The starting design was a 122-residue nanobody with no well-defined pose on its target, the Arabidopsis thaliana N-glycosylase/DNA lyase OGG1. All structures and binding effects described here were predicted by computation rather than measured in a laboratory.

Target sequence: MKRPRPTSQPSISSTVKPPLSPPVTPILKQKLHRTGTPKWFPLKLTHTELTLPLTFPTGQTFRWKKTGAIQYSGTIGPHLVSLRQRPGDDAVSYCVHCSTSPKSAELALLDFLNAEISLAELWSDFSKKDPRFGELARHLRGARVLRQDPLECLIQFLCSSNNNIARITKMVDFVSSLGLHLGDIDGFEFHQFPSLDRLSRVSEEEFRKAGFGYRAKYITGTVNALQAKPGGGNEWLLSLRKVELQEAVAALCTLPGVGPKVAACIALFSLDQHSAIPVDTHVWQIATNYLLPDLAGAKLTPKLHGRVAEAFVSKYGEYAGWAQTLLFIAELPAQKTLLQSFSQPINKLDESAEVNETSCDTLKP

Starting nanobody sequence: QVQLVESGGGLVQPGGSLRLSCAASGFTFSSYDMTWVRQAPGKGPEWIATIGTAGDTYRDDSTKGRFTISRDNAKNTLYLQMTSLKPEDTALYYCAKEGYYDSSDYEPFDYRGPGTQVTVSS

Predicted starting complex, target first:
Amino acid sequence: MKRPRPTSQPSISSTVKPPLSPPVTPILKQKLHRTGTPKWFPLKLTHTELTLPLTFPTGQTFRWKKTGAIQYSGTIGPHLVSLRQRPGDDAVSYCVHCSTSPKSAELALLDFLNAEISLAELWSDFSKKDPRFGELARHLRGARVLRQDPLECLIQFLCSSNNNIARITKMVDFVSSLGLHLGDIDGFEFHQFPSLDRLSRVSEEEFRKAGFGYRAKYITGTVNALQAKPGGGNEWLLSLRKVELQEAVAALCTLPGVGPKVAACIALFSLDQHSAIPVDTHVWQIATNYLLPDLAGAKLTPKLHGRVAEAFVSKYGEYAGWAQTLLFIAELPAQKTLLQSFSQPINKLDESAEVNETSCDTLKP
Amino acid sequence: QVQLVESGGGLVQPGGSLRLSCAASGFTFSSYDMTWVRQAPGKGPEWIATIGTAGDTYRDDSTKGRFTISRDNAKNTLYLQMTSLKPEDTALYYCAKEGYYDSSDYEPFDYRGPGTQVTVSS
């Protein structure tokens, strides 16, 4: 009855169109509200609970941009938000540039920031367990672990394998551009992260042309594997928040390009697995400096990966991933230079006086 | 052990050309993708181009047609040929090594050289 063939066309290449911008989908029926002159509101987090430069440009996300001297901007689902932190202000402020509603944007932002988890309480606990952590943490307050969307986190960390931050950022910008454009801030374009369906329409060749290298195969393979999950790939990823860490890591490692380190990143930054330890060369060096000094100088091997993760959990407990994240941030170039200025003997007399006071029991600023 | 040393920067007039080199040691150069990145004062790092082990190249649109990445595996050297230089190209240019594929759990973080300064001004 119906036409059996809608017509064959040289349409093979037209049926595989990257980047497709299929227009409106059901998601656009949620009505997005854009603000020309957004207003700023206080967020219920002090600077000791959230410090923007210690949270966003630190390798846990690559989708947030510095959009001013004291401002960072990014997207959370359909919400485009900015955060700023004025000197002298107790609380971080936010504004909403695009959202389904201002209340939904605020709730999404608090969820994204893990705002129900007190950093002060965690760091107090870590400092009791390791006084060296306490000394380091005094200079790096407000380094939070984010709670990202699992699909968004997964794709970002597939881009991160054996890669530098600058290239990772460009690759993640390309992926982001496949999603709905939400606005521009400070010369940056901001997009809602693309859906799994949208990602499925980008070929391996297109990812390679965009600079993904061998990671292109992993991204397309993982997208295909997620699309094949009964009940949907997003639902499958979300279900991993409710299982034990070992089970979550094993499940994630069935995806192309996901090994134990990438799985631990996804678990820690998107699946509420607060004890997950993403072990790479940097974390190895941190571990041998702080936890396993008898292995200093040894090379990290797959067998030693588990020992590193166990050492962190044994030392810091169920939130060991948050402790590891601070130690990792301390090794980033910007923070490392700052921390070295506190630990180097400048005018040896001053350092001697501080060391003598420390050996007498207490360290005070 | 990984060492990357850039050279070839300098002061050049707008419209001029420079060829940057990156001498690599401490790893099997031919087995890794290699990348050029630049950082202008007050800005974050900016990816310029990557060259794969098979010689395939990828570059950012902002420098397309003006910058060409290449490699010489026999000399363990990465190159960036820059032409039609503009004042906006003024930055510290550095090369970066991509990680080793067969060990996806090892992610070398920020393996880069100290960079070479390129200044484009009249």
């Amino acid at each position: 009855m119906k036409r059996p063939r809608p017509t064959s066309q040289p349409s093979i290449s037209s049926t595989v169109k990257p980047p497709l911008s299929p227009p409106v989908t059901p998601i656009l029926k949620q009505k997005l509200h854009r603000t020309g002159t957004p207003k700023w509101f206080p967020l219920k987090l002090t600077h000791t609970e959230l410090t923007l430069p210690l949270t966003f440009p630190t390798g846990q996300t690559f989708r947030w941009k510095k959009t001013g001297a004291i401002q960072y901007s990014g997207t959370i689902g359909p919400h485009l938000v900015s955060l700023r932190q004025r000197p002298g202000d107790d609380a971080v402020s936010y504004c909403v540039h695009c959202s389904t509603s201002p209340k939904s944007a605020e709730l999404a932002l608090l969820d994204f920031l893990n705002a129900e988890i007190s950093l002060a309480e965690l760091w107090s606990d870590f400092s009791k367990k390791d006084p060296r952590f306490g000394e380091l943490a005094r200079h790096l307050r407000g380094a939070r672990v984010l709670r990202q969307d699992p699909l968004e986190c997964l794709i970002q960390f597939l881009c991160s394998s054996n890669n530098n931050i600058a290239r990772i950022t460009k690759m993640v910008d390309f992926v982001s551009s496949l999603g709905l454009h939400l606005g521009d801030i400070d010369g940056f374009e901001f997009h809602q992260f693309p859906s799994l369906d949208r990602l499925s329409r980008v070929s391996e060749e297109e990812f390679r042309k965009a600079g993904f290298g061998y990671r292109a195969k992993y991204i397309t393979g993982t997208v295909n594997a997620l699309q094949a999950k009964p009940g949907g790939g997003n639902e499958w990823l979300l279900s991993l928040r409710k299982v034990e860490l070992q089970e979550a890591v094993a499940a994630l490692c069935t995806l192309p390009g996901v090994g134990p380190k990438v799985a631990a990143c996804i678990a820690l930054f998107s699946l509420d697995q607060h004890s997950a330890i993403p072990v790479d060369t940097h974390v190895w060096q941190i571990a041998t400096n702080y936890l396993l000094p008898d292995l200093a100088g040894a090379k990290l091997t797959p067998k030693l990966h588990g020992r590193v993760a166990e050492a962190f959990v044994s030392k810091y407990g169920e939130y060991a991933g948050w402790a590891q994240t601070l130690l990792f941030i301390a090794e980033l170039p910007a923070q490392k230079t700052l921390l070295q200025s506190f630990s180097q003997p400048i005018n040896k007399l001053d350092e001697s006086a501080e060391v003598n006071e420390t050996s007498c029991d207490t360290l005070k600023p | 052990q990984v060492q990357l040393v850039e050279s070839g920067g300098g002061l050049v007039q707008p419209g001029g050309s420079l060829r940057l080199s990156c001498a690599a040691s401490g790893f099997t150069f031919s087995s890794y993708d290699m990348t050029w990145v630049r950082q202008a004062p007050g800005k974050g790092p900016e990816w310029i181009a990557t060259i794969g082990t098979a010689g395939d190249t990828y570059r950012d649109d902002s420098t397309k047609g003006r910058f060409t990445i290449s490699r010489d595996n026999a000399k363990n050297t990465l190159y960036l040929q820059m032409t039609s230089l503009k004042p906006e190209d003024t930055a510290l240019y550095y090369c970066a090594k991509e990680g080793y594929y067969d060990s996806s759990d090892y992610e070398p973080f920020d393996y880069r050289g100290p960079g070479t300064q390129v200044t484009v001004s009249s």

Residues are numbered sequentially along each chain, not by an antibody scheme. Mutations always refer to the binder, and each round started from the best design so far, called the working design.

Round 1 tested G52S+Y58M in CDR2, where neither original residue had assignable contacts. The pair was predicted to be neutral and was set aside. The binder still lacked a defined pose, leaving no contacts to interpret.

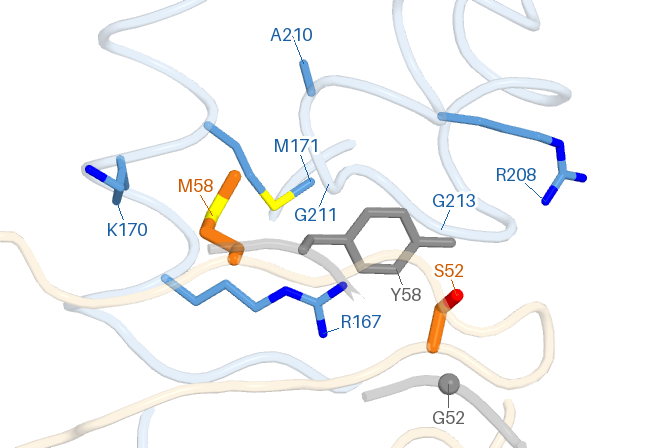
G52S+Y58M near target R167, K170, M171 and G211, with old side chains gray, new ones orange and target residues blue. Here and below, any dashes link polar atoms that lie close in one sampled model; some don't hold up in repeat predictions, and the text doesn't count them.

Round 2 combined CDR2 and CDR3 mutations, Y58M+S104A, on the same unplaced binder. Predicted to be beneficial, this variant became the working design. A pose emerged with M58 against target R167, K170, M171 and G211, while A104 made no consistent contact. Flexible methionine plausibly suited the aliphatic parts of this patch, although it had not sufficed alongside G52S.

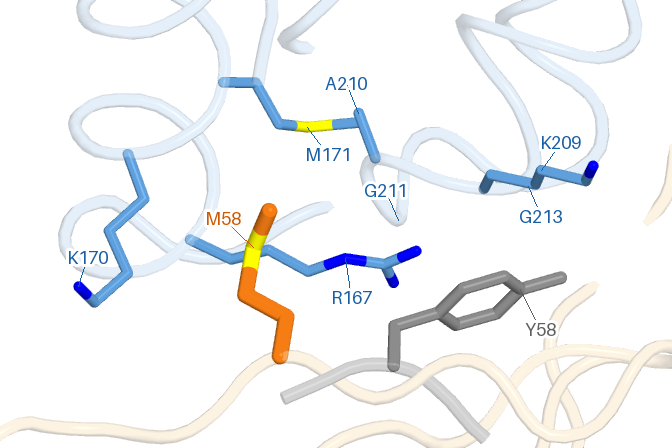
Y58M beside target R167, K170, M171 and G211.

Round 3 introduced Y101S+A104S in CDR3. The Y101 backbone had hydrogen-bonded to target Y218, and A104 had no regular partner. The effect was predicted to be neutral, and the working design was unchanged. The variant could not be placed reliably, so contacts offered no explanation.

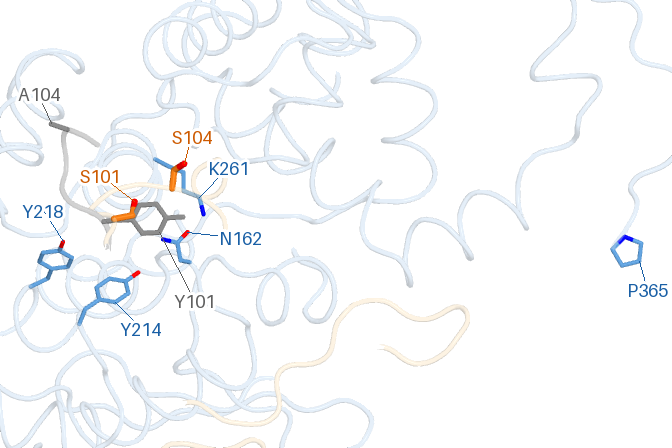
Y101S+A104S near target N162, Y214, Y218 and K261.

In round 4, D33E+F109W altered a CDR1 aspartate salt-bridged to target R167 and a CDR3 phenylalanine resting on target T281. The pair was predicted to be strongly beneficial and was carried forward. In a different pose, E33 bridged to both R167 and R215 of the target, and W109 lay against target N164. Glutamate's extra methylene may have brought both arginines within reach, but neither mutation was tested alone.

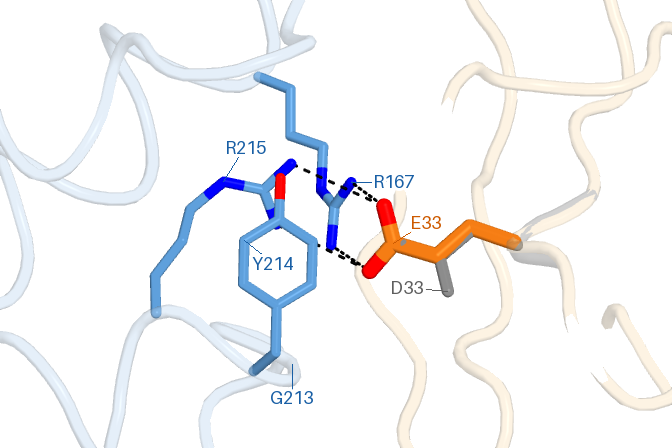
D33E with target R167 and R215, the old binder overlaid on the new pose.

Round 5 tried Y101S+A104S+W109F. Y101 had packed against target Y214, Y218 and G257, A104 had grazed target T281 and L300, and W109 had met target N164. This combination was predicted to be deleterious and was discarded. As the pose shifted, S101 kept only target Y214, S104 found no steady partner, F109 moved to target L363, and binder Y106 left target N162. Shrinking two aromatic side chains may have cost useful packing.

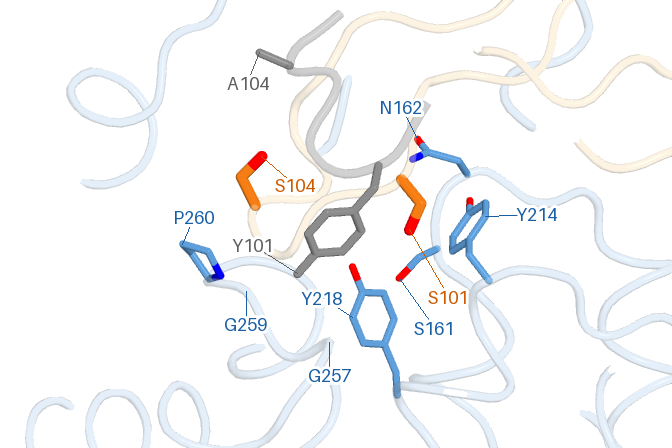
Y101S+A104S near target N162, Y214, Y218 and G257.

Round 6 made S103F+W109F, where S103 had brushed target N162 and W109 had rested on target N164. The result was predicted to be neutral, and neither mutation was kept. In a shifted pose, F103 nestled among target F62, I165, I168 and F328 and formed backbone hydrogen bonds with target N162 and N163. However, F109 had no consistent contact and binder Y101 lost target Y214 and Y218, so gains and losses may have cancelled.

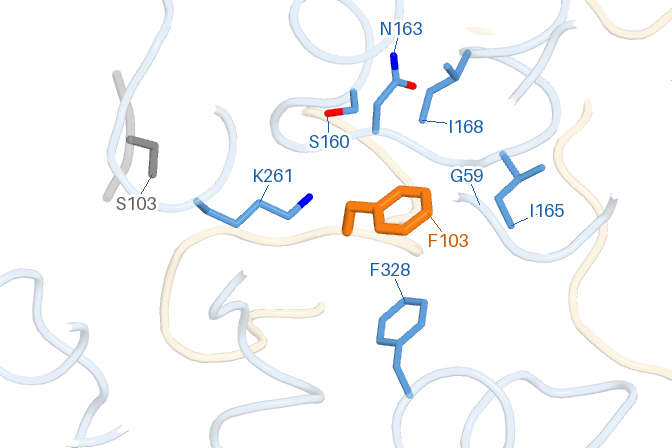
S103F among target I165, I168 and F328, the old binder overlaid on the new pose.

Round 7 applied A104S+W109F to the alanine skimming target T281 and L300 and the tryptophan on target N164. These mutations were predicted to be deleterious and were dropped. The binder shifted, leaving S104 just touching target K261 and F109 without a steady partner. Binder Y100 and Y106 both lost contacts with target N162, suggesting a looser hold on that loop.

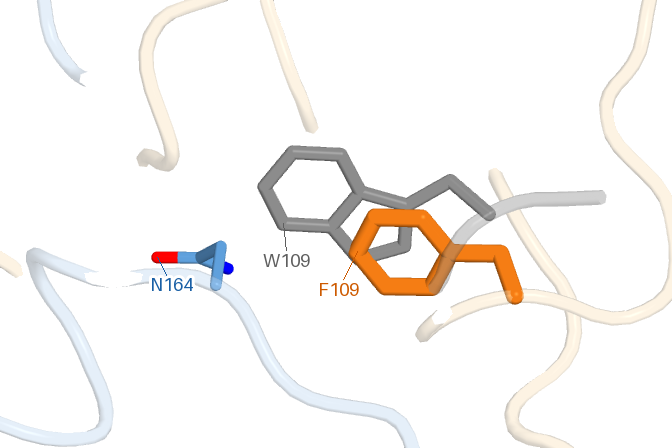
W109F near target N164, the old binder overlaid on the new pose.

Round 8 returned to Y101S+A104S, with Y101 now starting against target Y214, Y218 and G257, and A104 grazing target T281 and L300. The pair was predicted to be neutral and was not retained. After a shift in pose, S101 kept target Y214 and S104 brushed target K261. Round 5 differed only by W109F, implicating the loss of tryptophan in that setting.

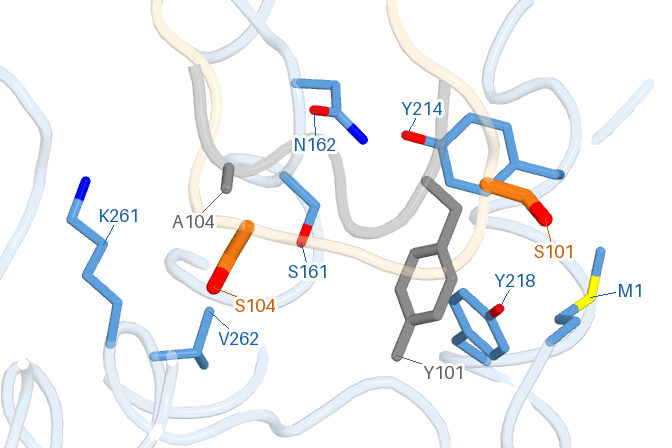
Y101S+A104S near target S161, Y214, Y218 and K261.

Round 9 tested D56L, replacing a CDR2 aspartate hydrogen-bonded to the backbone of target G213. The mutation was predicted to be strongly deleterious and was rejected. No reliable pose remained. Leucine resembles aspartate in shape, but its side chain has neither charge nor hydrogen-bonding capacity, which probably removed a polar anchor.

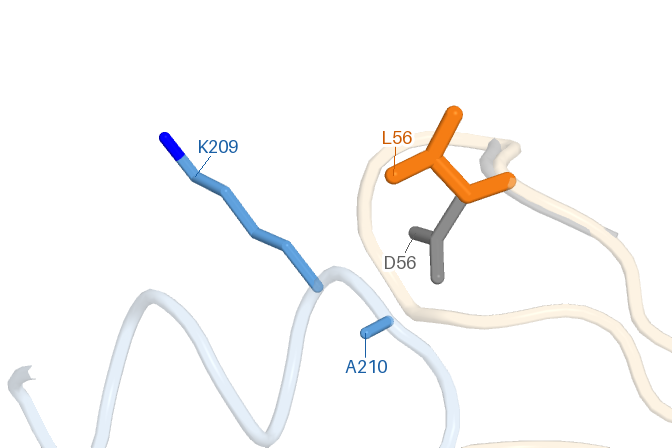
D56L near target K209 and A210, the old binder overlaid on the new pose.

Round 10 introduced E98Q+Y100H+Y101S in CDR3. E98 had lacked a steady partner, the Y100 backbone had bonded to target N162, and Y101 had lain against target Y214, Y218 and G257. Together they were predicted to be beneficial, and all entered the working design. In a shifted pose, Q98 hydrogen-bonded to the backbone of target N162, H100 preserved its predecessor's bond, and S101 contacted target Y214 and, through its backbone, target Y218. Binder Y106 and W109 left target N162 and N164, respectively. Unlike charged glutamate, glutamine's side chain can donate a hydrogen bond, a possible advantage that this round did not isolate.

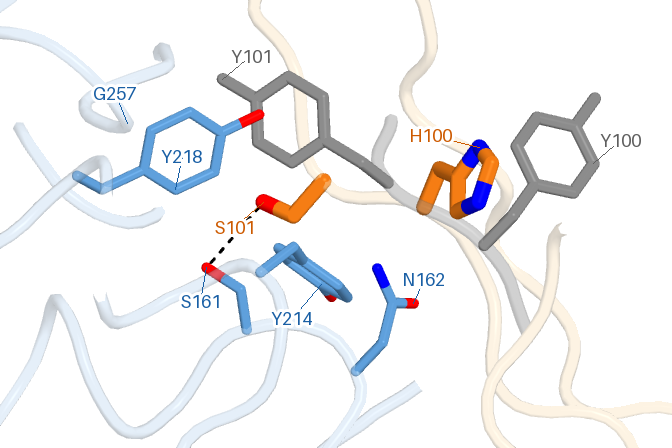
Y100H+Y101S beside target N162, Y214 and Y218.

In round 11, R59Y+S103F+A104D replaced an arginine grazing target K170 and two residues without consistent contacts. Predicted to be neutral, the set was left behind. The pose moved, with Y59 still grazing target K170, F103 brushing target G259, and D104 packing against that glycine. The new rings probably buried too little surface to matter.

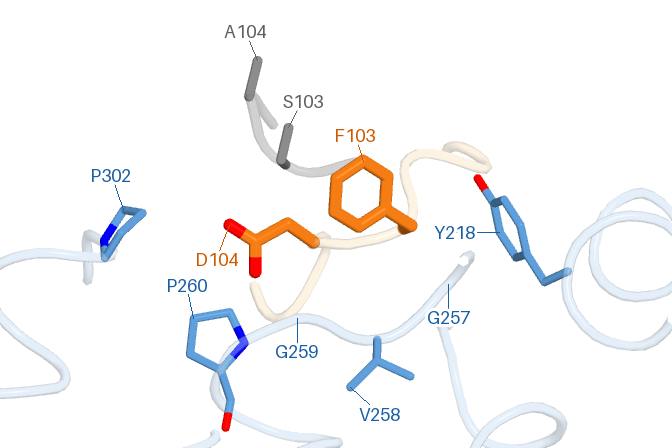
S103F+A104D near target G259 and P260, the old binder overlaid on the new pose.

Round 12 examined Y106F, at a CDR3 tyrosine lying against target P260 and P302. Removing the hydroxyl was predicted to be neutral, and tyrosine stayed. In a shifted pose, F106 sat among target G59, F62, I168 and F328, its backbone bonded to target H282. This nonpolar patch suited phenylalanine chemically, but as in round 6, occupying it brought no net predicted gain.

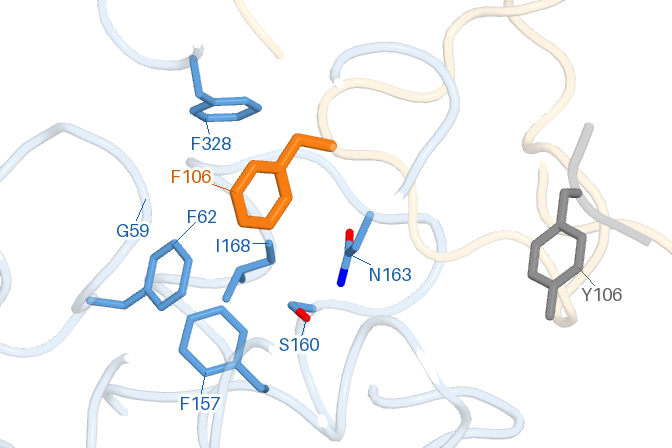
Y106F among target G59, F62, I168 and F328, the old binder overlaid on the new pose.

Round 13 revisited S103F+W109F, now with S103 lacking a steady partner and W109 only skimming target P365. The pair was predicted to be slightly beneficial and was adopted. The binder shifted, placing F103 against target D280, L300, T301, P302 and H305, and F109 against target N164. Binder S101 and A104 gained backbone bonds to target N162 and K261, respectively, while E33 and S101 lost target Y214. Tryptophan may have become dispensable once round 10 displaced it.

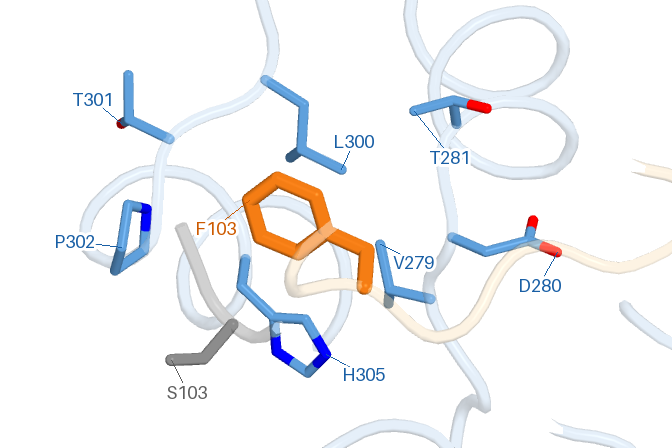
S103F against target D280, L300, P302 and H305, the old binder overlaid on the new pose.

Round 14 made Q98Y+S101Q+Y106T+F109L. Q98 and S101 had hydrogen-bonded to target N162, and F109 had rested on target N164. Y106 had packed against target I165 and F328, its backbone bonded to target D280 and H282. The set was predicted to be deleterious and was discarded. Y98 now engaged target N162 to N164, Q101 met target Y214, T106 bonded to target K261 and D280, and L109 had no steady contact. The shifted pose also pulled binder F103 off target D280, L300 and T301, so lost aromatic packing may have outweighed the new polar contacts.

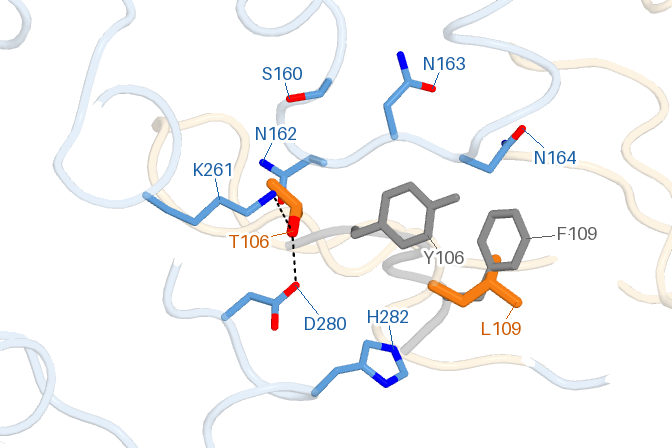
Y106T+F109L near target N164, K261, D280 and H282.

Round 15 tested R59Y+T63V+K97R+A104S. R59 had brushed target K170, framework T63 and CDR3 K97 had no regular partners, and A104 had packed against target S161 with a backbone bond to target K261. The combination was predicted to be beneficial and was carried forward. Contacts at all four positions were unchanged, though binder E33 regained target Y214. The contacts therefore left the improvement largely unexplained.

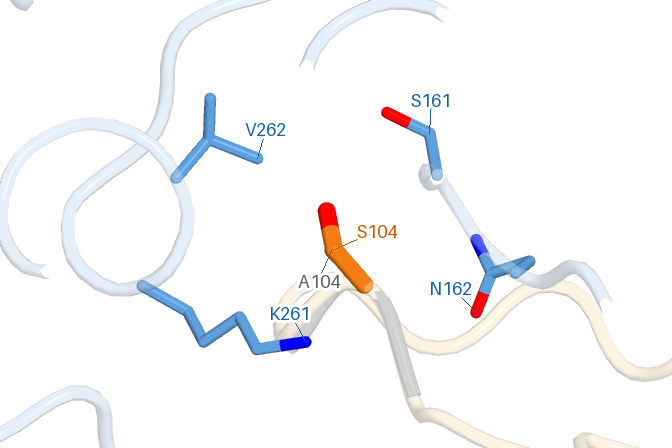
A104S beside target S161 and K261.

Round 16 introduced G52T+D102E, at CDR2 and CDR3 positions without consistent target contacts. This pair was predicted to be beneficial and was kept. T52 settled against target G211 and G213, and E102 reached target P302. Binder D56 exchanged its bond to target G213 for packing against target R208 and K209 and a salt bridge to the latter. The larger side chains may have filled gaps, although their separate shares were unresolved.

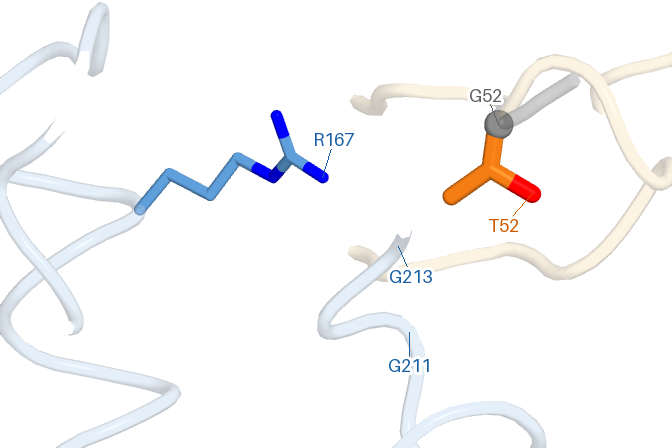
G52T beside target R167, G211 and G213.

The working design after round 16 was the best overall, predicted to be far better than the start and to have a well-defined interface.

Final nanobody sequence: QVQLVESGGGLVQPGGSLRLSCAASGFTFSSYEMTWVRQAPGKGPEWIATITTAGDTMYDDSVKGRFTISRDNAKNTLYLQMTSLKPEDTALYYCARQGHSEFSDYEPFDYRGPGTQVTVSS

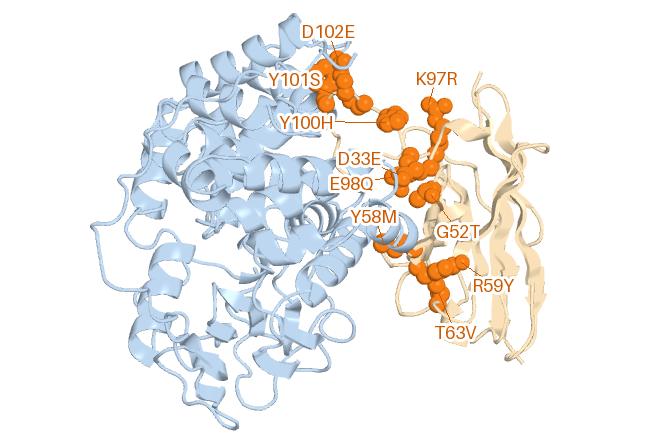
The final complex, with the target pale blue, the binder pale orange and side chains differing from the start as orange spheres.

Overall, the predictions favored acidic binder residues facing the target's basic side chains: E33 with target R167 and R215, D56 with target K209, and framework D61 with target K170. Around these, they favored packing by binder W47 and T50 against target R167, a flexible hydrophobic M58 against target K170 and M171, and a compact T52 over target G211 and G213.

In CDR3, they favored hydrogen bonds, many involving backbone atoms, from Q98, S101 and S104 through E107 to target N162, N163, K261 and D280 to H282. Aromatic binder residues completed the interface, with F103 near target L300 to H305, Y106 on target F328 and F109 on target N164. The predictions argued most clearly against leucine in place of the acid at binder position 56. They also disfavored a combined CDR3 change that removed the rings at 106 and 109. Preferences at 101, 104 and 109 appeared to depend on the pose and accompanying mutations, so they should not be assumed to transfer between designs.